# Varying the loops of a nanobody against a geminivirus coat protein

The target is a protein from Prochlorococcus annotated as a geminivirus coat protein, and the sequence may cover just one domain.

Target sequence: MHTSDSKDSLIAEVAKAADLSMKPYVHSVFLENQLFDNNDFDDLVFKIQCRNIDGEREESMDIELEVYKSGNEINMTISWKSLIDNPILWQGKHAVWMDSSSGVKCEKPPYGNDFESLARRLRTFFKTSLS

Starting nanobody: AVQLQASGGGFVQPGGSLRLSCAASGFTFSLRNMGWFRQAPGKEREFVSAISYDGGTTYYADSVKGRFTISRDNSKNTVYLQMNSLRAEDTATYYCAAFRRSNVNLRQAEGADYWGQGTQVTVSS

Predicted structure:
Amino acid sequence: MHTSDSKDSLIAEVAKAADLSMKPYVHSVFLENQLFDNNDFDDLVFKIQCRNIDGEREESMDIELEVYKSGNEINMTISWKSLIDNPILWQGKHAVWMDSSSGVKCEKPPYGNDFESLARRLRTFFKTSLS
Amino acid sequence: AVQLQASGGGFVQPGGSLRLSCAASGFTFSLRNMGWFRQAPGKEREFVSAISYDGGTTYYADSVKGRFTISRDNSKNTVYLQMNSLRAEDTATYYCAAFRRSNVNLRQAEGADYWGQGTQVTVSS
Repeated sequence: MHTSDSKDSLIAEVAKAADLSMKPYVHSVFLENQLFDNNDFDDLVFKIQCRNIDGEREESMDIELEVYKSGNEINMTISWKSLIDNPILWQGKHAVWMDSSSGVKCEKPPYGNDFESLARRLRTFFKTSLS
Repeated sequence: AVQLQASGGGFVQPGGSLRLSCAASGFTFSLRNMGWFRQAPGKEREFVSAISYDGGTTYYADSVKGRFTISRDNSKNTVYLQMNSLRAEDTATYYCAAFRRSNVNLRQAEGADYWGQGTQVTVSS
């Protein structure tokens, strides 16, 4: 899919998924990778910037997303920009929550359902777009 | 293709110094946490040092604290290990490794995505 191969298409789909998963907030998405090559898939790192309904920045709700291939699977991590006391979602076939300081598996945090919704939407998209 | 090219090893007297370099290509270096591990013949690969993607946090094995300094230059896609006050027990092949930005457990070799070929450090007694 030509539209799925472009940087702008990836950014737009991530923003759409974030908006759907994190209502009523809206999001601006940036790819942090300096080089992007659709033919040579590497780790993709997105910054997902949050705004409230009035258009004001909610920096405490900014999200970092990493998408990578491991074997035949698309995996991702999703976290708040600040990791202090905020577990990280690792999403392969199943969701795993990790303590941000130790990396040890932990309980799903209060925000976990929203992050898992985002991960499910994106995993479907990236499986068809990046293989 | 990803490449981590380690260099700077050699023979040195006890108490001497060496500076290791690891030049990276094929990925966005500034988004990767980097580490150094070492392995002596017949032993398990062990953690030496690590540095976060932005250089803001550094980690050291107890055996090298105060003697080794890790640094990085993101404009050159290179991580460094300055090794001072070298001892016979520092003799090993030294490997650089790259970790995902989101990987917070940099002391575990199993978490590394990419490895360099290694550079030999020999400290003669």

All structures and effects on binding described here come from computation, not experiment. Residues are numbered sequentially along each chain, not by an antibody scheme.

The starting nanobody sets two loops, CDR1 and CDR3, against an acidic surface. In CDR1, Thr28 and Leu31 lie along the target's Glu32–Gln34 loop, while Arg32 forms salt bridges with the target's Asp42 and Asp43. In CDR3, Arg100, Arg101 and Ser102 reach the target strand bearing Glu64, Glu66 and Tyr68. Each candidate is made from and compared with the template, the best design so far, beginning with this one.

1. Leu31Arg and Val104Leu change a CDR1 leucine resting on the target's Glu32, Asn33 and Val45, and a CDR3 valine against the target's Ser100. The candidate ranks lower. It cannot be placed reliably on the target, so its contacts are unknown, but arginine may be too long for the space beside Val45.

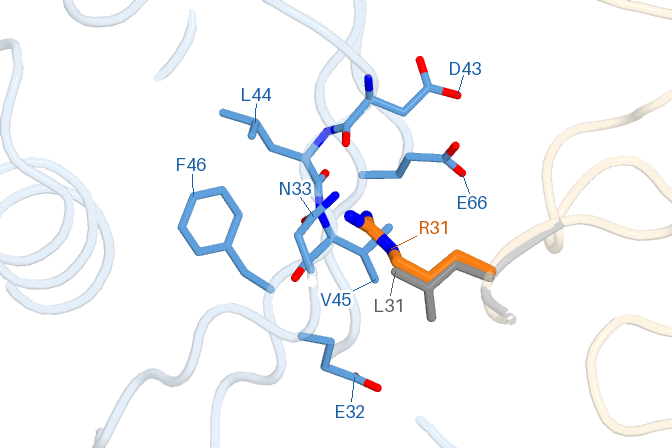
Leu31Arg is laid onto the template's pose near target Glu32, Asn33 and Val45, with the old side chain gray, the new one orange and target residues blue. Each close-up shows one of several predicted models, with close polar atoms joined by dashes; the discussion ignores those that don't recur across predictions.

2. Gly26His and Phe27Arg alter CDR1, where the glycine makes no lasting contact and the phenylalanine grazes the target's Asp42. Predicted affinity falls. No dependable binding arrangement emerges, suggesting that adding positive charge near an acidic surface is not sufficient.

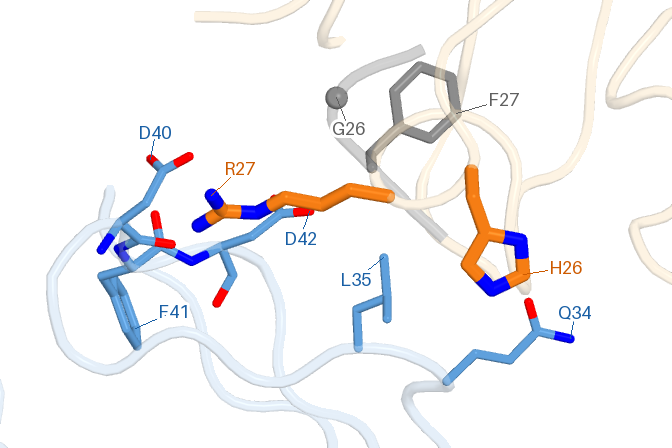
Gly26His and Phe27Arg are overlaid on the template's pose near target Gln34 and Asp42.

3. Arg32Thr replaces the partner of the target's Asp42 and Asp43, and Ser102Tyr replaces a serine hydrogen-bonded to the target's Glu66 and Thr77. The predicted effect is negative. The geometry is uncertain, though threonine cannot form salt bridges and tyrosine may crowd the serine's site.

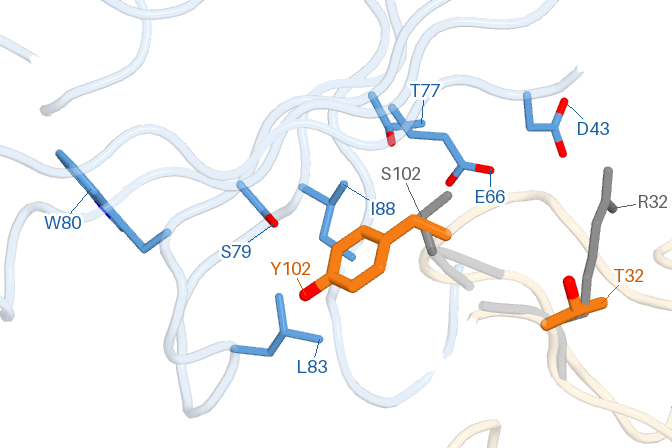
Arg32Thr and Ser102Tyr are drawn on the template's pose with target Asp43, Glu66 and Thr77.

4. Arg100Ser and Arg101Leu exchange neighboring CDR3 arginines. The first pairs with the target's Asp43 and lies against its Glu66 and Tyr68, and the second pairs with its Glu64. This candidate ranks below the template. Its position is unresolved, plausibly because two charges that complement the acidic surface are gone.

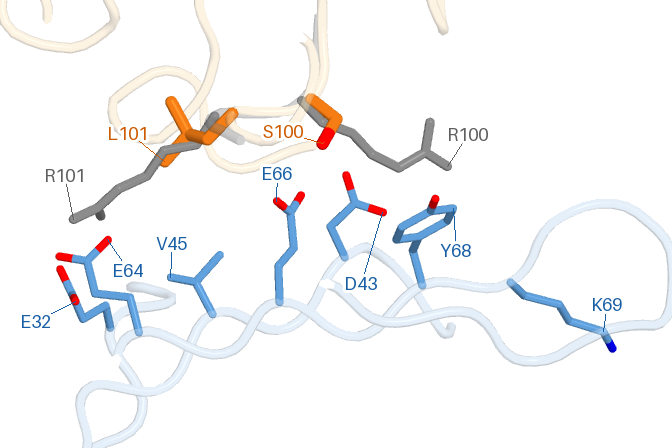
Arg100Ser and Arg101Leu appear on the template's pose beside target Asp43, Glu64 and Tyr68.

5. Thr28Ile and Ser30Thr affect CDR1 near the target's Gln34, which Thr28 leans on and Ser30 only brushes. Predicted affinity drops. There is no trustworthy model of the complex, but isoleucine lacks a hydroxyl and may be a poor match for this polar loop.

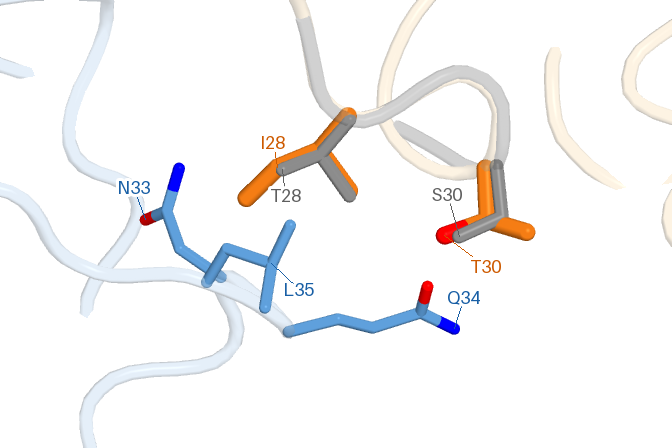
Thr28Ile and Ser30Thr are laid onto the template's pose by target Asn33, Gln34 and Leu35.

6. Ser102Asp and Val104Thr change the CDR3 serine bonded to the target's Glu66 and Thr77 and the valine touching its Ser100. The pair ranks lower. New contacts cannot be assigned, although repulsion between the aspartate and Glu66 is a reasonable guess.

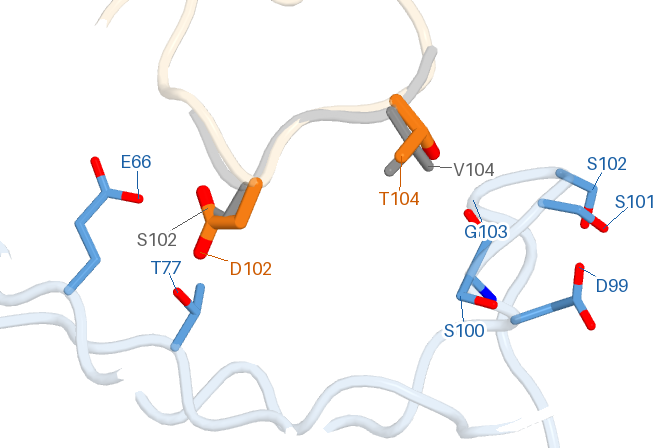
Ser102Asp and Val104Thr are overlaid on the template's pose near target Glu66, Thr77 and Ser100.

7. Leu31Tyr and Val104Pro replace the leucine against the target's Glu32, Asn33 and Val45 and the valine against its Ser100. The predicted effect is negative, and the nanobody's placement is unclear. The ring may be too bulky, or proline may distort CDR3.

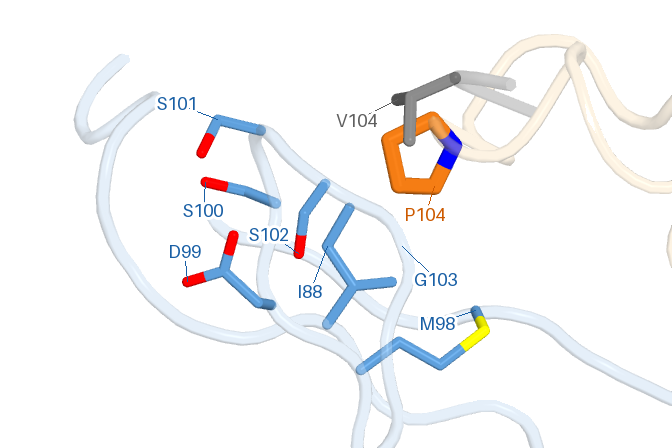
Val104Pro is shown with target Asp99, Ser100 and Ser101.

8. Thr28Ser trims the residue resting on the target's Gln34, while Arg32Lys swaps the cation paired with its Asp42 and Asp43. Predicted affinity rises, and this candidate becomes the template. Lys32 keeps both salt bridges, and Ser28 lightly touches the target's Asn33, Gln34, Leu35 and Asp42. Lysine may fit the aspartate pair better, but the contacts do not clearly explain the gain.

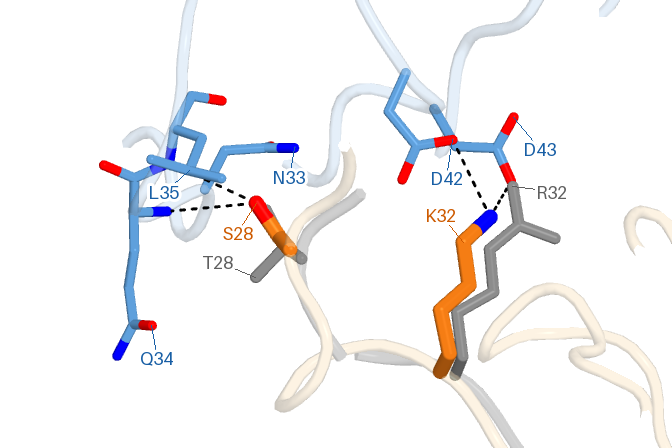
Thr28Ser and Arg32Lys are shown with target Gln34, Asp42 and Asp43.

9. Arg100Lys changes a side chain lying along the target's Asp43, Glu66 and Tyr68, and Ser102Asp changes the hydrogen-bond partner of its Glu66 and Thr77. The candidate ranks far lower and has no reliable orientation. Both candidates carrying Asp102 have now lost ground, consistent with charge repulsion, though neither isolates that mutation.

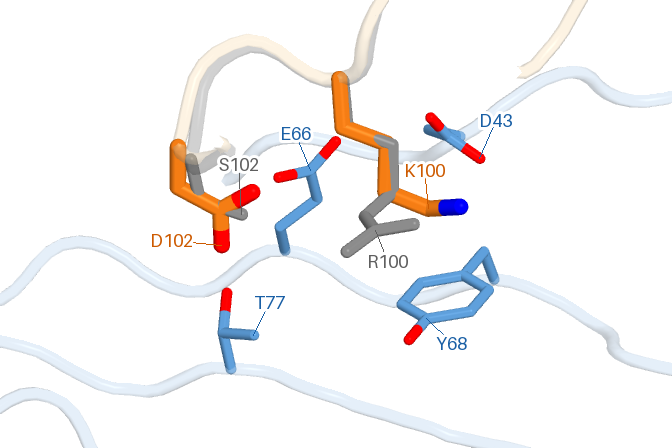
Arg100Lys and Ser102Asp are drawn on the template's pose with target Asp43, Glu66, Tyr68 and Thr77.

10. Lys32Tyr and Ser102Arg replace the lysine bridging the target's Asp42 and Asp43 and the serine bonded to its Glu66 and Thr77. Predicted affinity falls. The modelled complex is doubtful, but net charge is unchanged, which suggests that the location of a charge, or the room available for it, matters.

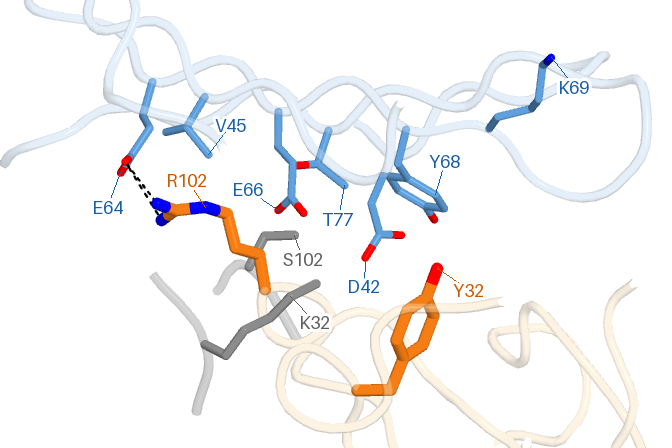
Lys32Tyr and Ser102Arg appear with target Asp42, Glu66 and Thr77.

11. Lys32Tyr now comes with Asp113Asn. The lysine pairs with the target's Asp42 and Asp43, while Asp113 in CDR3 sits near the like charge of Asp43. The predicted effect is strongly negative. With no settled structure to inspect, one inference is that losing the salt bridges outweighs any relief of repulsion.

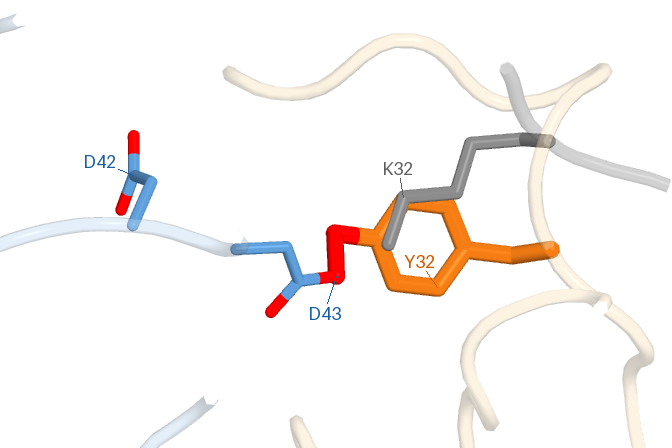
Lys32Tyr is shown beside target Asp42 and Asp43.

12. Ser102Thr and Val104Trp enlarge the CDR3 residues that meet the target's Glu66 and Thr77, and its Ser100, respectively. This candidate ranks far below the template, and its fit cannot be established. Threonine retains a hydroxyl, so added bulk at either position is a likely cause.

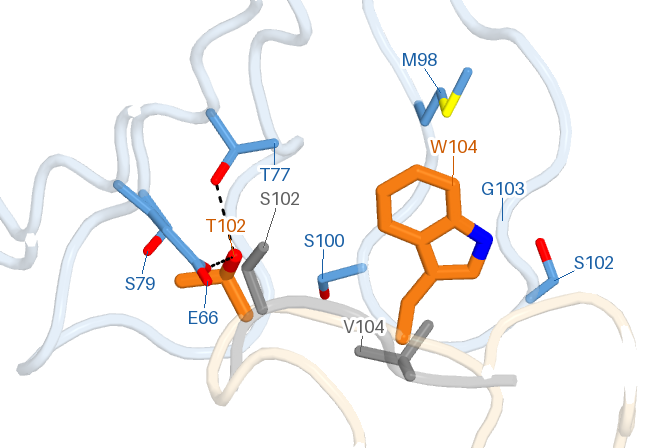
Ser102Thr and Val104Trp are shown with target Glu66, Thr77 and Ser100.

13. Phe27Tyr modifies a ring now resting on the target's Asp42. Arg101Tyr replaces an arginine that forms salt bridges with the target's Glu32 and Glu64 and contacts its Val45. Predicted affinity falls steeply. The new contacts are uncertain, but neutral tyrosine probably cannot stand in for a cation between two glutamates.

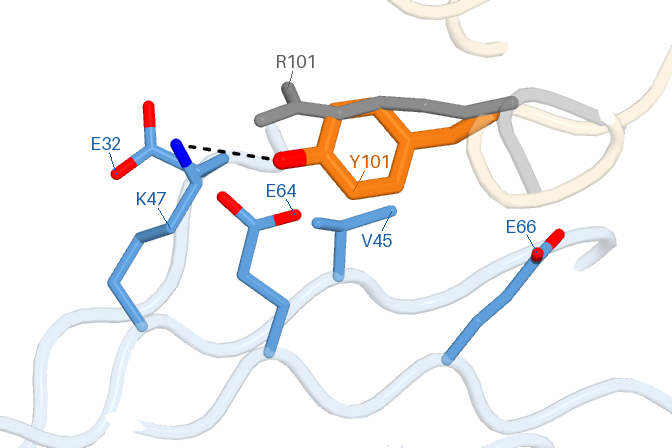
Arg101Tyr appears among target Glu32, Val45 and Glu64.

14. Ser30His and Asp113Gln change the serine skimming the target's Gln34 and the aspartate near its Asp43. The candidate ranks far higher and is the new template. His30 lies against the target's Gln34 and hydrogen-bonds to it and to the backbone of the target's Glu32. Gln113 hydrogen-bonds to the target's Asp42 and Asp43. Longer reach in CDR1 and the exchange of repulsion for bonding in CDR3 may both contribute.

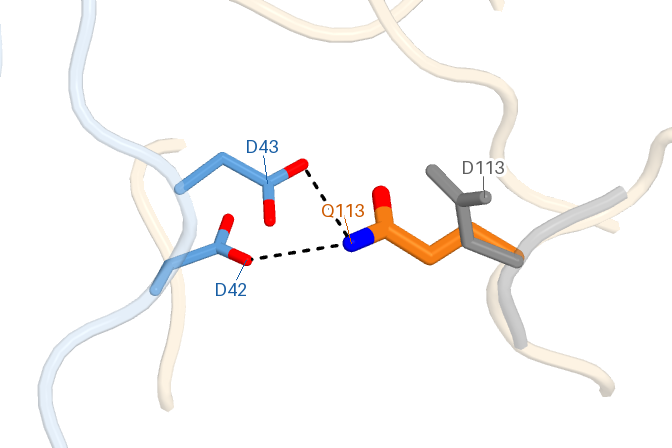
Asp113Gln is shown beside target Asp42 and Asp43.

15. Phe27Val shrinks the residue against the target's Asp42, and Arg100Tyr replaces the arginine that pairs with its Asp43 and lies over its Glu66 and Tyr68. The predicted effect is negative. Tyr100 keeps the same neighbors without the salt bridge, Val27 hardly reaches Asp42, and the binder's Gln113 loses its hydrogen bond to Asp43. A looser hold on the aspartate pair is the likely explanation.

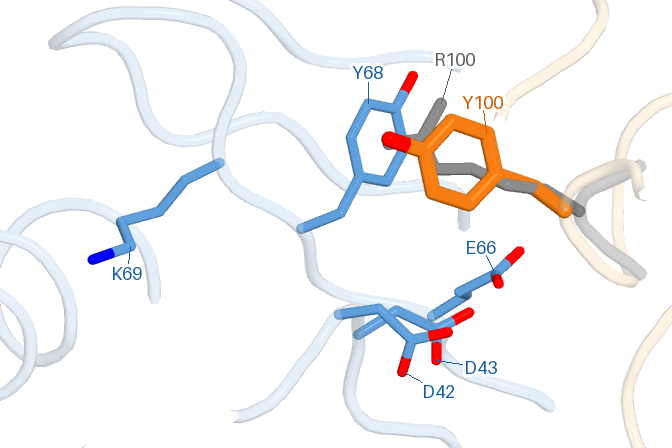
Arg100Tyr appears with target Asp43, Glu66 and Tyr68.

16. Gly26Ala and Ser28Lys alter a CDR1 glycine with no stable contact and a serine now hydrogen-bonded to the backbone of the target's Gln34. Predicted affinity drops sharply, and no convincing placement results. Lysine may be unable to reproduce that short-range bond, or the loop may need glycine's flexibility.

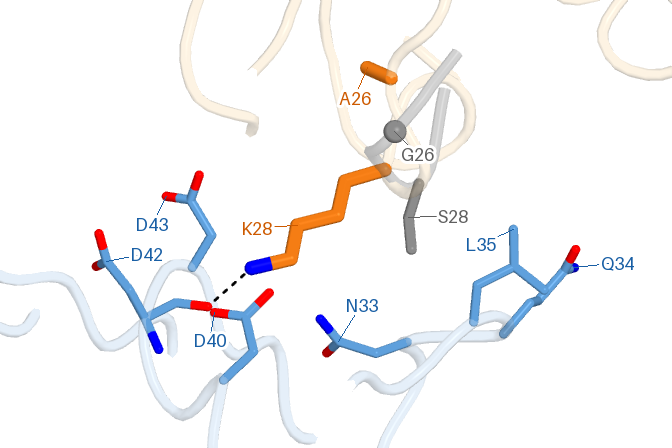
Gly26Ala and Ser28Lys are shown near target Gln34, Asp40 and Asp42.

17. Ser28Thr restores the starting residue at the position bonded to the target's Gln34 backbone, and Leu31Asn replaces the leucine against its Glu32, Asn33 and Val45. The candidate ranks higher and becomes the template. Thr28 keeps the backbone bond, adds one to the target's Asp42 and nestles against its Asn33 and Gln34. Asn31 retains the Val45 contact, and the binder's Val104 regains contact with the target's Ser100. Threonine may help by offering both a hydroxyl and a methyl group, although its share cannot be separated from asparagine's.

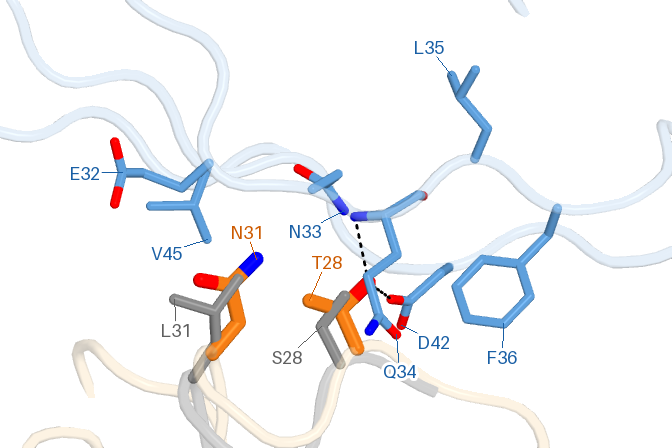
Ser28Thr and Leu31Asn appear with target Asn33, Gln34, Asp42 and Val45.

18. Phe27Ile changes a ring in light contact with the target's Gln34, Phe36 and Asp42, while Asn105Gly changes a CDR3 residue hydrogen-bonded to the backbone of the target's Ser102. Predicted affinity falls. Ile27 keeps the same faint contacts, but Gly105 makes no persistent one. The missing bond or a floppier loop may be responsible, though the isoleucine could also matter.

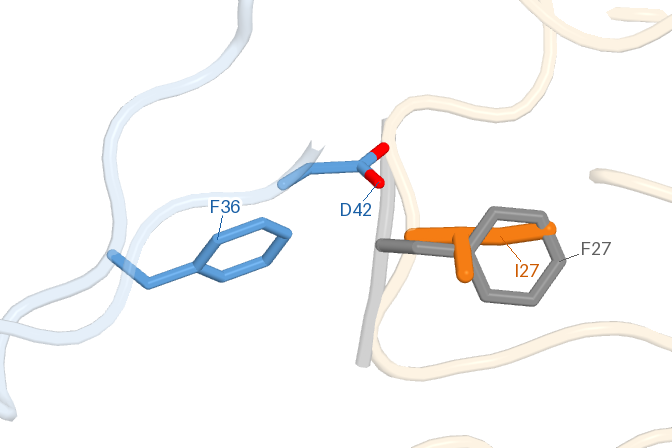
Phe27Ile is shown beside target Phe36 and Asp42.

The best design is candidate 17, which differs from the start by Ser30His, Leu31Asn, Arg32Lys and Asp113Gln. It ranks far higher than the starting nanobody, and its interface is predicted with moderate confidence.

Final nanobody: AVQLQASGGGFVQPGGSLRLSCAASGFTFHNKNMGWFRQAPGKEREFVSAISYDGGTTYYADSVKGRFTISRDNSKNTVYLQMNSLRAEDTATYYCAAFRRSNVNLRQAEGAQYWGQGTQVTVSS

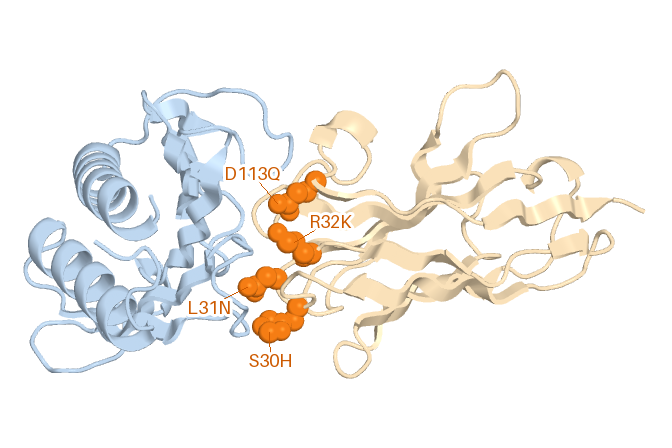
The whole final complex is shown with the target pale blue, the binder pale orange and the side chains that differ from the start as orange spheres.

Against this target, the predictions favor well-placed positive charges surrounded by neutral hydrogen-bonding groups. Because mutations come in pairs, preferences at single positions remain inferences. The binder's Lys32 pairs with the target's Asp42 and Asp43, Arg100 with its Asp43, and Arg101 with its Glu32 and Glu64. Beside the aspartate pair, the favored designs carry neutral glutamine at binder position 113.

In CDR1, the predictions favor a small hydroxyl-bearing residue at 28, histidine at 30 to reach the target's Glu32–Gln34 loop, and a modest side chain such as asparagine at 31, with Gly26 and Phe27 retained. In CDR3, they favor a small serine at 102 against the target's Glu66 and Thr77, with a compact Val104 and a hydrogen-bonding Asn105 along the target's Ser100–Ser102 loop. They disfavor removing the binder's positive charge at 32, 100 or 101, placing an acid at 102 or 113, and adding bulk at 31, 102 or 104.